# A nanobody against a DUF2288 domain-containing protein

The target was a DUF2288 domain-containing protein from Hahellaceae.

Target sequence: MTSDTQAHLAKLLEQTALIHWDELQVHFARGALIRVADNVDLVETALSIVKNDTAAVKGLQALKQLDAPNDDDARAWADQNPEFWALVIAPWVLIQGPIPPKE

Starting nanobody, numbered sequentially rather than by an antibody scheme: QVQLQESGGGLVQAGGSLRLSCAASGSTSSIRYMGWYRQAPGKQREFVAISSDTYTIYAGSVKGRFTISRDNAKNTVYLQMNSLEPEDTAVYYCNVRSLGGQYWGQGTQVTVSA

The two are predicted to dock like this:
Amino acid sequence: MTSDTQAHLAKLLEQTALIHWDELQVHFARGALIRVADNVDLVETALSIVKNDTAAVKGLQALKQLDAPNDDDARAWADQNPEFWALVIAPWVLIQGPIPPKE
Amino acid sequence: QVQLQESGGGLVQAGGSLRLSCAASGSTSSIRYMGWYRQAPGKQREFVAISSDTYTIYAGSVKGRFTISRDNAKNTVYLQMNSLEPEDTAVYYCNVRSLGGQYWGQGTQVTVSA
């Protein structure tokens, strides 16, 4: 891994946070949310998008590892207000989750 | 739910070495990142190092002196700290990020004397 790549991953990791749905719903409304599948590294996915790695992004899309929340998701999450791991890559907001409720 | 147990802190002279360990237990299959932060007296908690399955990241101030490593079979992360300086004195916290949330250890004191 190159020094530049390590620095980029570090910045993206620092920008990743647990965010409640009520702060994310504005980005849902403008169509900016990208949901990353739980089995995929959120920060590496963000790097691929930032670097315009078209092959990596197309691979994730083909495996249905990137999608957008639908209206049913948004309605359920408005009621539950769960947390997501979230990472802003303007104009997009990548999310992963929701985090399961505490048992 | 993830429980963290840190160990390995202590008092050491400048130029010395310490190795920190943090063992995770509980719901460990969803762990994505394991790492270390530190907080010196009167300062904000700051990033030290973090490890995923595929990469590691270090703060600039520790790069080349500290090495993070991970034993996935034991869900344990290590921080080898070499060439310690008085400025490395802090409480070191284990940090885990998982699909179930974020977890912190209770901290272990590292004190580096001149």

All structures here were modelled, and every statement about binding is a prediction drawn from those models, not a measurement.

## CDR3 beside the target's Trp85

In the Gln102→Glu variant, the binder's predicted hold on the target was stronger. This CDR3 residue lay against the target's Trp85 both before and after the mutation. Glutamate keeps glutamine's shape and adds a negative charge, but no new contact appeared to explain the gain. The design became the baseline.

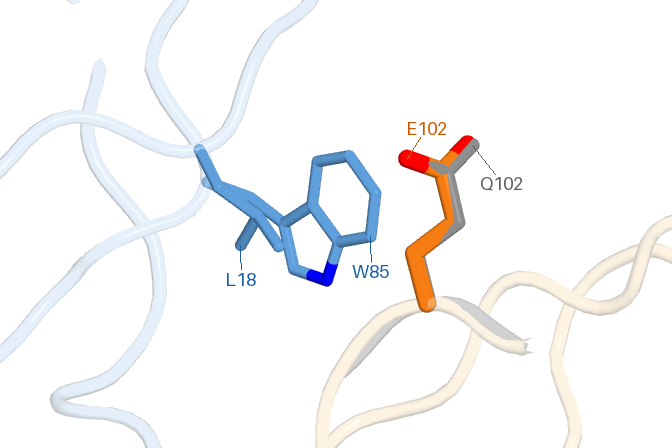
Gln102→Glu near the target's Leu18 and Trp85, with the old side chain in gray, the new one in orange and target residues in blue. Throughout, dashed lines are the polar contacts of just the one model drawn; some don't hold up in repeat predictions, and the text doesn't count them.

Gly101→His, set against this baseline, was predicted to bind far more weakly. The glycine had only grazed the target's Leu18, Trp85 and Ile99, and with histidine the complex could not be modelled reliably. There may have been no room for a ring, or the loop may have needed glycine's backbone freedom. Gly101 stayed.

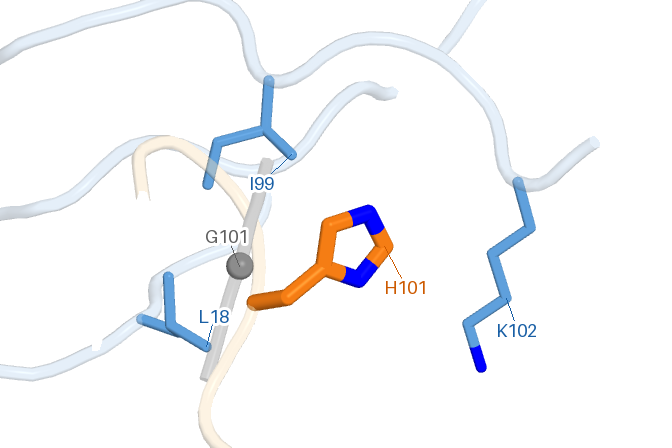
Gly101→His with the target's Leu18, Ile99 and Lys102.

## Contacts spread across the CDR loops

With Tyr33→His + Arg97→Asp + Leu99→Asn, the binder appeared in the model to bind much less tightly, and no dependable arrangement emerged. In the baseline, Tyr33 of CDR1 had rested on the target's Leu13 and Asp41 and hydrogen-bonded to the latter. In CDR3, Arg97 had lain against the target's Leu13 and Trp85 and bonded to the Leu13 backbone, while Leu99 had touched the target's Asp38 and Gln96.

Aspartate has neither arginine's reach nor its hydrogen-bond donors, and histidine lacks tyrosine's hydroxyl. The loss could not be assigned to one mutation, however, and all three were dropped.

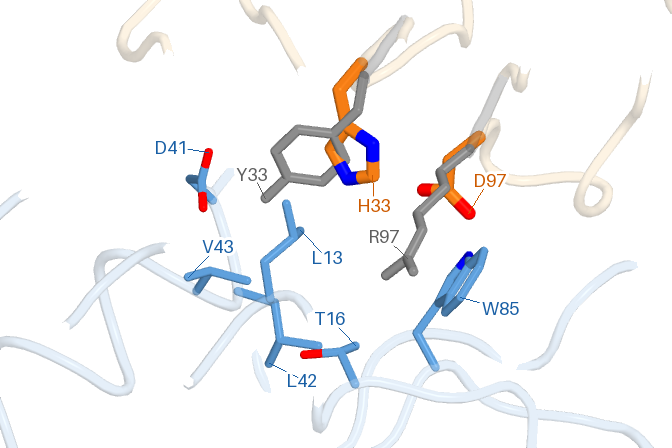
Tyr33→His and Arg97→Asp laid onto the earlier design's pose, with the target's Leu13, Thr16, Asp41, Leu42, Val43 and Trp85.

In the Tyr55→Asn + Ser98→Phe + Leu99→Asn variant, the computed hold was far weaker. Tyr55 of CDR2 had spanned the target's Met1, Leu9, Asp41 and Glu44, with a hydrogen bond to Asp41. The shorter asparagine still touched Met1 and Leu9 and bonded to Glu44, but lost Asp41.

Phe98 kept the serine's backbone hydrogen bond to the target's Trp85, and Asn99 kept contact with the target's Asp38 but not Gln96. Losing the broad tyrosine ring plausibly mattered, although this design did not isolate it. The baseline stood.

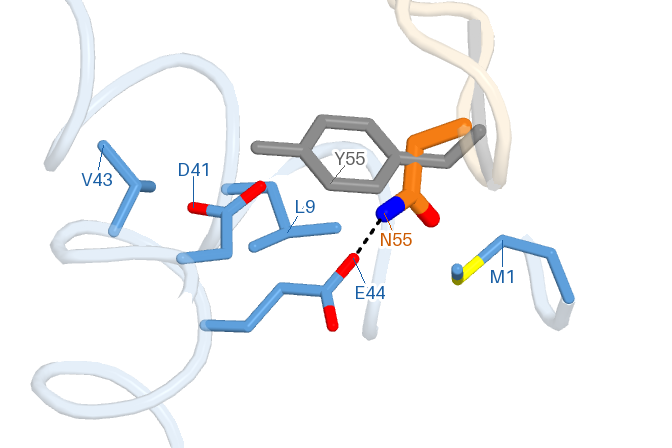
Tyr55→Asn among the target's Met1, Leu9, Asp41, Val43 and Glu44.

## Along the CDR3 loop

Ser98→Arg, compared with the baseline, gave much weaker predicted binding. The backbone hydrogen bond to the target's Trp85 survived, so the contacts did not account for the decline. A long, charged side chain may have been hard to accommodate in this part of the loop. Serine was retained.

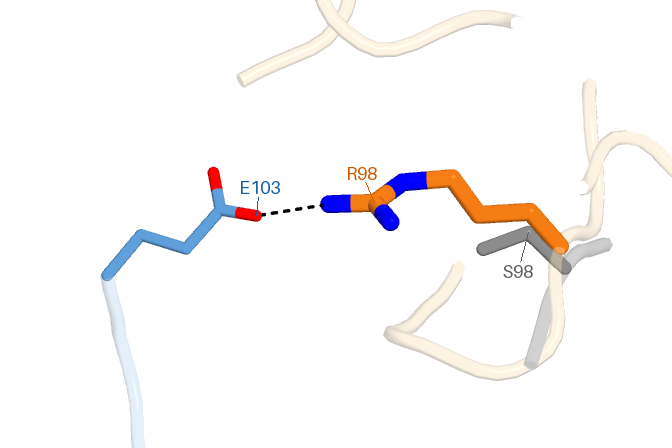
Ser98→Arg with the target's Glu103.

With Leu99→Gly, the modelled binder appeared to grip the target more tightly. The leucine's contacts with the target's Asp38 and Gln96 vanished, and glycine merely brushed the target's Ile99 and Pro100. Arg32 of CDR1, however, now formed a salt bridge with Asp38 and lay against Gln96.

Removing the leucine probably opened this polar patch to a better-matched partner. That seemed to outweigh two losses elsewhere: the binder's Tyr33 left the target's Leu13, and its Thr54 no longer bonded to the target's Glu44. This design became the baseline.

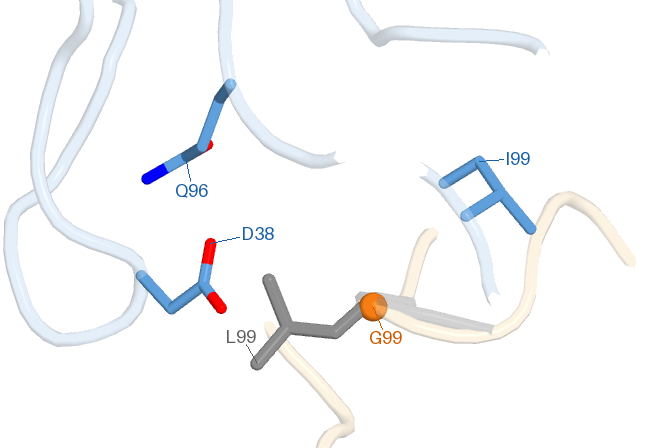
Leu99→Gly beside the target's Asp38, Gln96 and Ile99.

In the Gly100→Leu variant, the predicted hold was essentially unchanged. The glycine had skimmed the target's Ile99, Pro100 and Lys102, whereas leucine settled against Pro100. Leucine suits the nonpolar proline ring, but this added contact brought no clear benefit, and the baseline kept glycine.

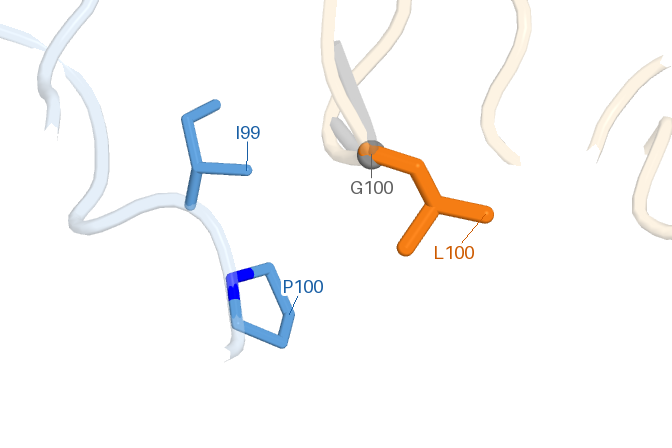
Gly100→Leu next to the target's Ile99 and Pro100.

Glu102→Trp was expected to bind far more weakly than the baseline. Glutamate had rested on the target's Trp85, but with tryptophan the binder found no trustworthy placement. Since both glutamine and glutamate had fitted here, the rigid indole was probably too bulky. Glu102 remained.

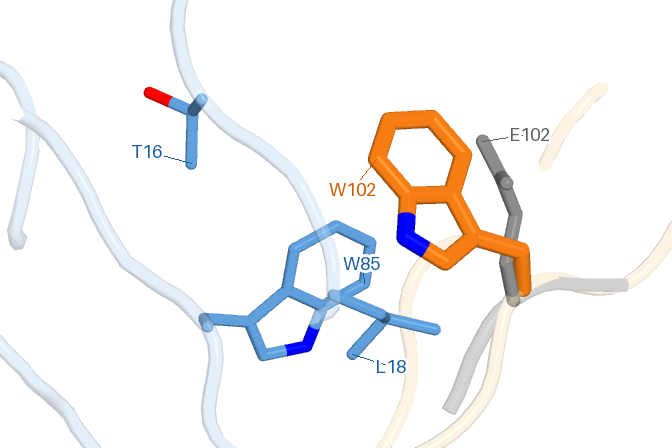
Glu102→Trp laid onto the earlier design's pose, with the target's Thr16, Leu18 and Trp85.

## The N-terminal helix and the Trp85 region

With Ile57→Tyr, the binder appeared to bind much less tightly in the model. This CDR2 isoleucine had sat on Leu9 and Ala10 of the target's N-terminal helix, while tyrosine touched Ala7 and Ala10 and lost Leu9.

Elsewhere, the binder's Tyr33 regained the target's Leu13, Thr54 bonded to the target's Glu44, and Arg97 bonded to the backbone of the target's Thr16. Yet the binder's Tyr55 lost both its packing and its hydrogen bond with the target's Asp41, and Tyr33 no longer packed there. The ring seemed to have shifted the binder on the helix, and it was not kept.

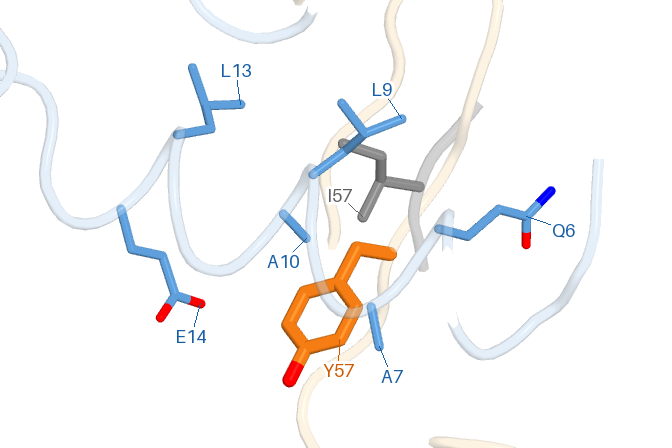
Ile57→Tyr with the target's Gln6, Ala7, Leu9, Ala10, Leu13 and Glu14.

In the Ser98→Asn variant, the modelled hold was far weaker. This CDR3 position lost its backbone hydrogen bond to the target's Trp85 and scarcely reached that residue. The binder's Arg32 also lost its salt bridge to the target's Asp38 and its packing on Gln96, although Thr54 recovered its bond to the target's Glu44.

Every larger residue tried at position 98 had come in a much poorer design, suggesting that the loop favored serine's small size. Serine stayed.

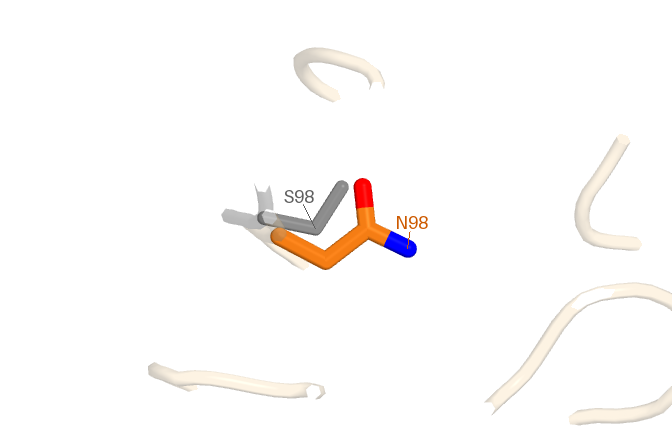
Ser98→Asn, with no target residue close enough to be drawn.

Gly101→Ile, relative to the baseline, gave far weaker predicted binding. Glycine's slight contacts with the target's Leu18, Trp85 and Ile99 gave way to a complex too uncertain to interpret. Those nonpolar neighbors might seem to invite isoleucine, but it fared as histidine had, again pointing to a need for space or backbone flexibility. Glycine was retained.

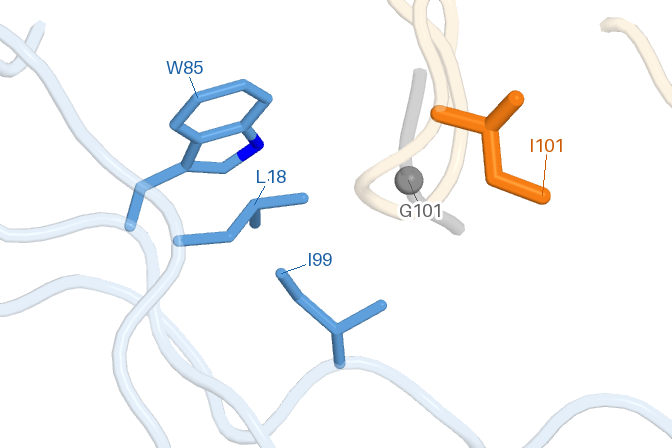
Gly101→Ile near the target's Leu18, Trp85 and Ile99.

## CDR2 and the edges of the interface

With Asp53→Asn + Tyr58→Gly + Gly100→Leu, the binder was predicted to bind more tightly. In CDR2, position 53 made no lasting target contact as either residue, and position 58 only grazed the target's Gln6 before and after. In CDR3, Leu100 again rested on the target's Pro100.

Because Gly100→Leu alone had made little difference, the gain probably required at least one CDR2 mutation, perhaps together with the leucine. Removing a negative charge may have helped against this acidic target, but the contacts offered no explanation. All three mutations entered the baseline.

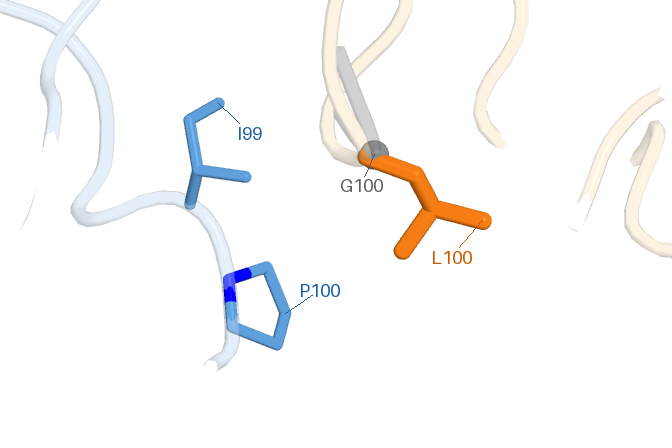
Gly100→Leu, one of this design's mutations, with the target's Ile99 and Pro100.

In the Ile57→Leu variant, the computed hold was about the same. Leucine preserved the contacts with the target's Leu9 and Ala10 and added Gln6, while the binder's Thr56 lost its backbone hydrogen bond to Gln6. An aliphatic side chain of the same size seemed to serve equally well, and the baseline kept isoleucine.

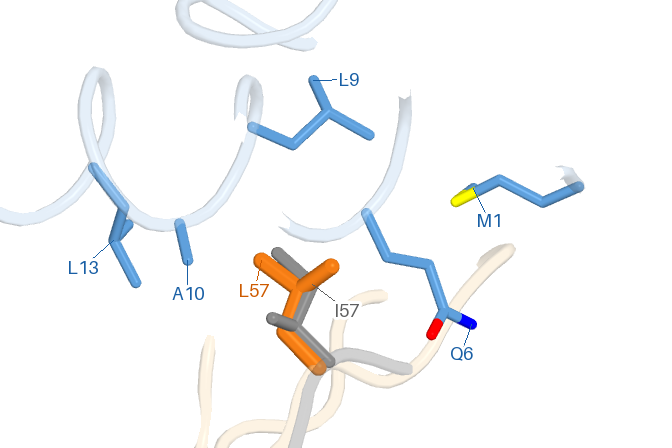
Ile57→Leu with the target's Met1, Gln6, Leu9, Ala10 and Leu13.

Ile57→His, compared with the baseline, was predicted to bind far more weakly. Like tyrosine, histidine exchanged the target's Leu9 for Ala7 while keeping Ala10. The binder's Tyr55 again lost the target's Asp41, and Thr56 lost its bond to the target's Gln6. New hydrogen bonds from Thr54 to the target's Glu44 and from Arg97 to the target's Thr16 backbone did not compensate. Both rings seemed ill suited to this helix surface, and Ile57 stayed.

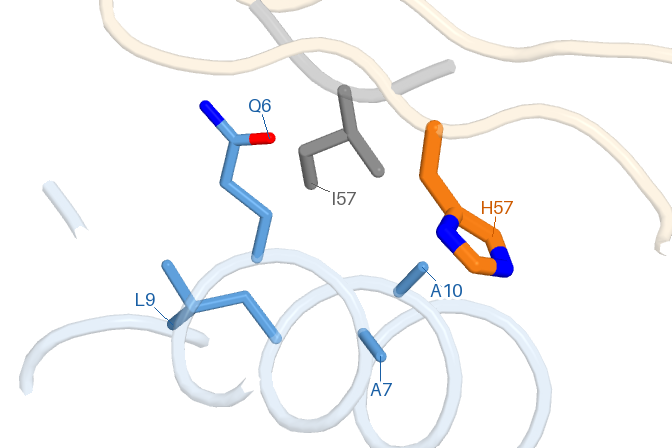
Ile57→His with the target's Gln6, Ala7, Leu9 and Ala10.

## The target's Asp38 and Glu44

With Arg32→Leu, the binder appeared in the model to bind less tightly. This CDR1 arginine had formed a salt bridge with the target's Asp38, bonded to its backbone, and both packed against and bonded to the target's Gln96. Leucine, with no charge or side-chain donors, hardly reached either. The binder's Tyr33 gained packing and a hydrogen bond to the backbone at the target's Val43, apparently too little to make up the loss. Arginine was retained.

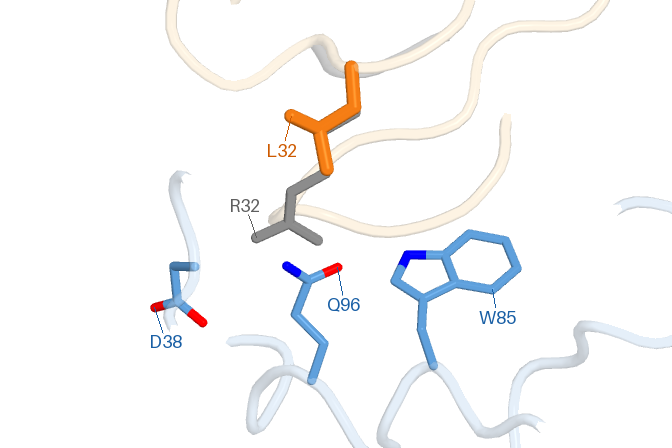
Arg32→Leu near the target's Asp38, Trp85 and Gln96.

In the Thr54→Lys variant, the predicted hold was roughly unchanged. The CDR2 threonine had only brushed the target's Glu44, whereas lysine formed a salt bridge with it. The cost of ordering and desolvating a flexible lysine may have cancelled the attraction. The mutation was not carried forward.

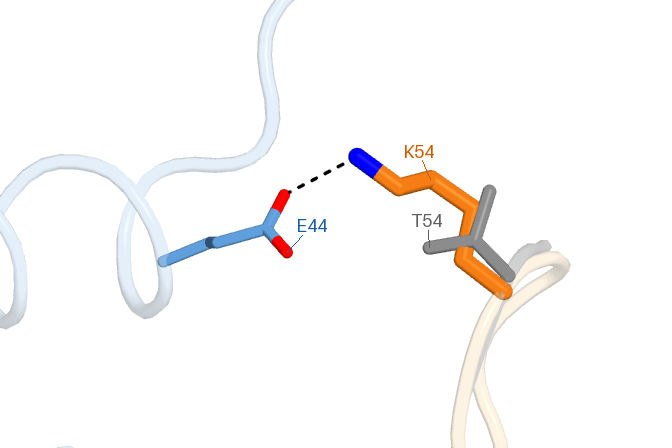
Thr54→Lys beside the target's Glu44.

## The interface as a whole

The best design carried Asp53→Asn + Tyr58→Gly + Leu99→Gly + Gly100→Leu + Gln102→Glu. It was predicted to bind far more strongly than the starting nanobody, with a confidently modelled interface.

Final sequence: QVQLQESGGGLVQAGGSLRLSCAASGSTSSIRYMGWYRQAPGKQREFVAISSNTYTIGAGSVKGRFTISRDNAKNTVYLQMNSLEPEDTAVYYCNVRSGLGEYWGQGTQVTVSA

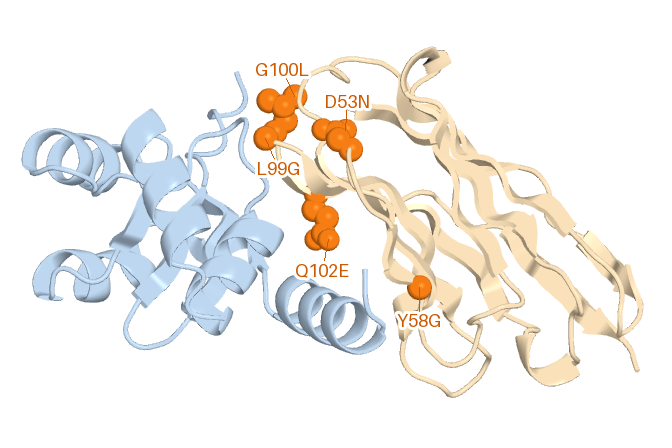
The whole final complex, with the target in pale blue, the binder in pale orange and the side chains that differ from the start as orange spheres.

On the target's N-terminal helix, the predictions favored nonpolar packing: isoleucine or leucine at binder position 57 over Leu9 and Ala10, with the binder's Phe47 and Ile50 on Leu13. The binder's Tyr33 and Tyr55 bonded to the target's Asp41, and Arg97 spanned the target's Leu13 and Trp85, though none of these three was mutated alone.

At the target's Asp38 and Gln96, the models preferred arginine at binder position 32, with glycine at 99 apparently leaving it room. Around the target's Trp85, they favored a small serine at binder position 98, glycine at 101 and glutamate at 102. Leucine at 100 and lysine at 54 added contacts but no clear predicted gain on their own. The changes to avoid were rings at 57, larger residues at 98 or 101, tryptophan at 102 and loss of the arginine at 32.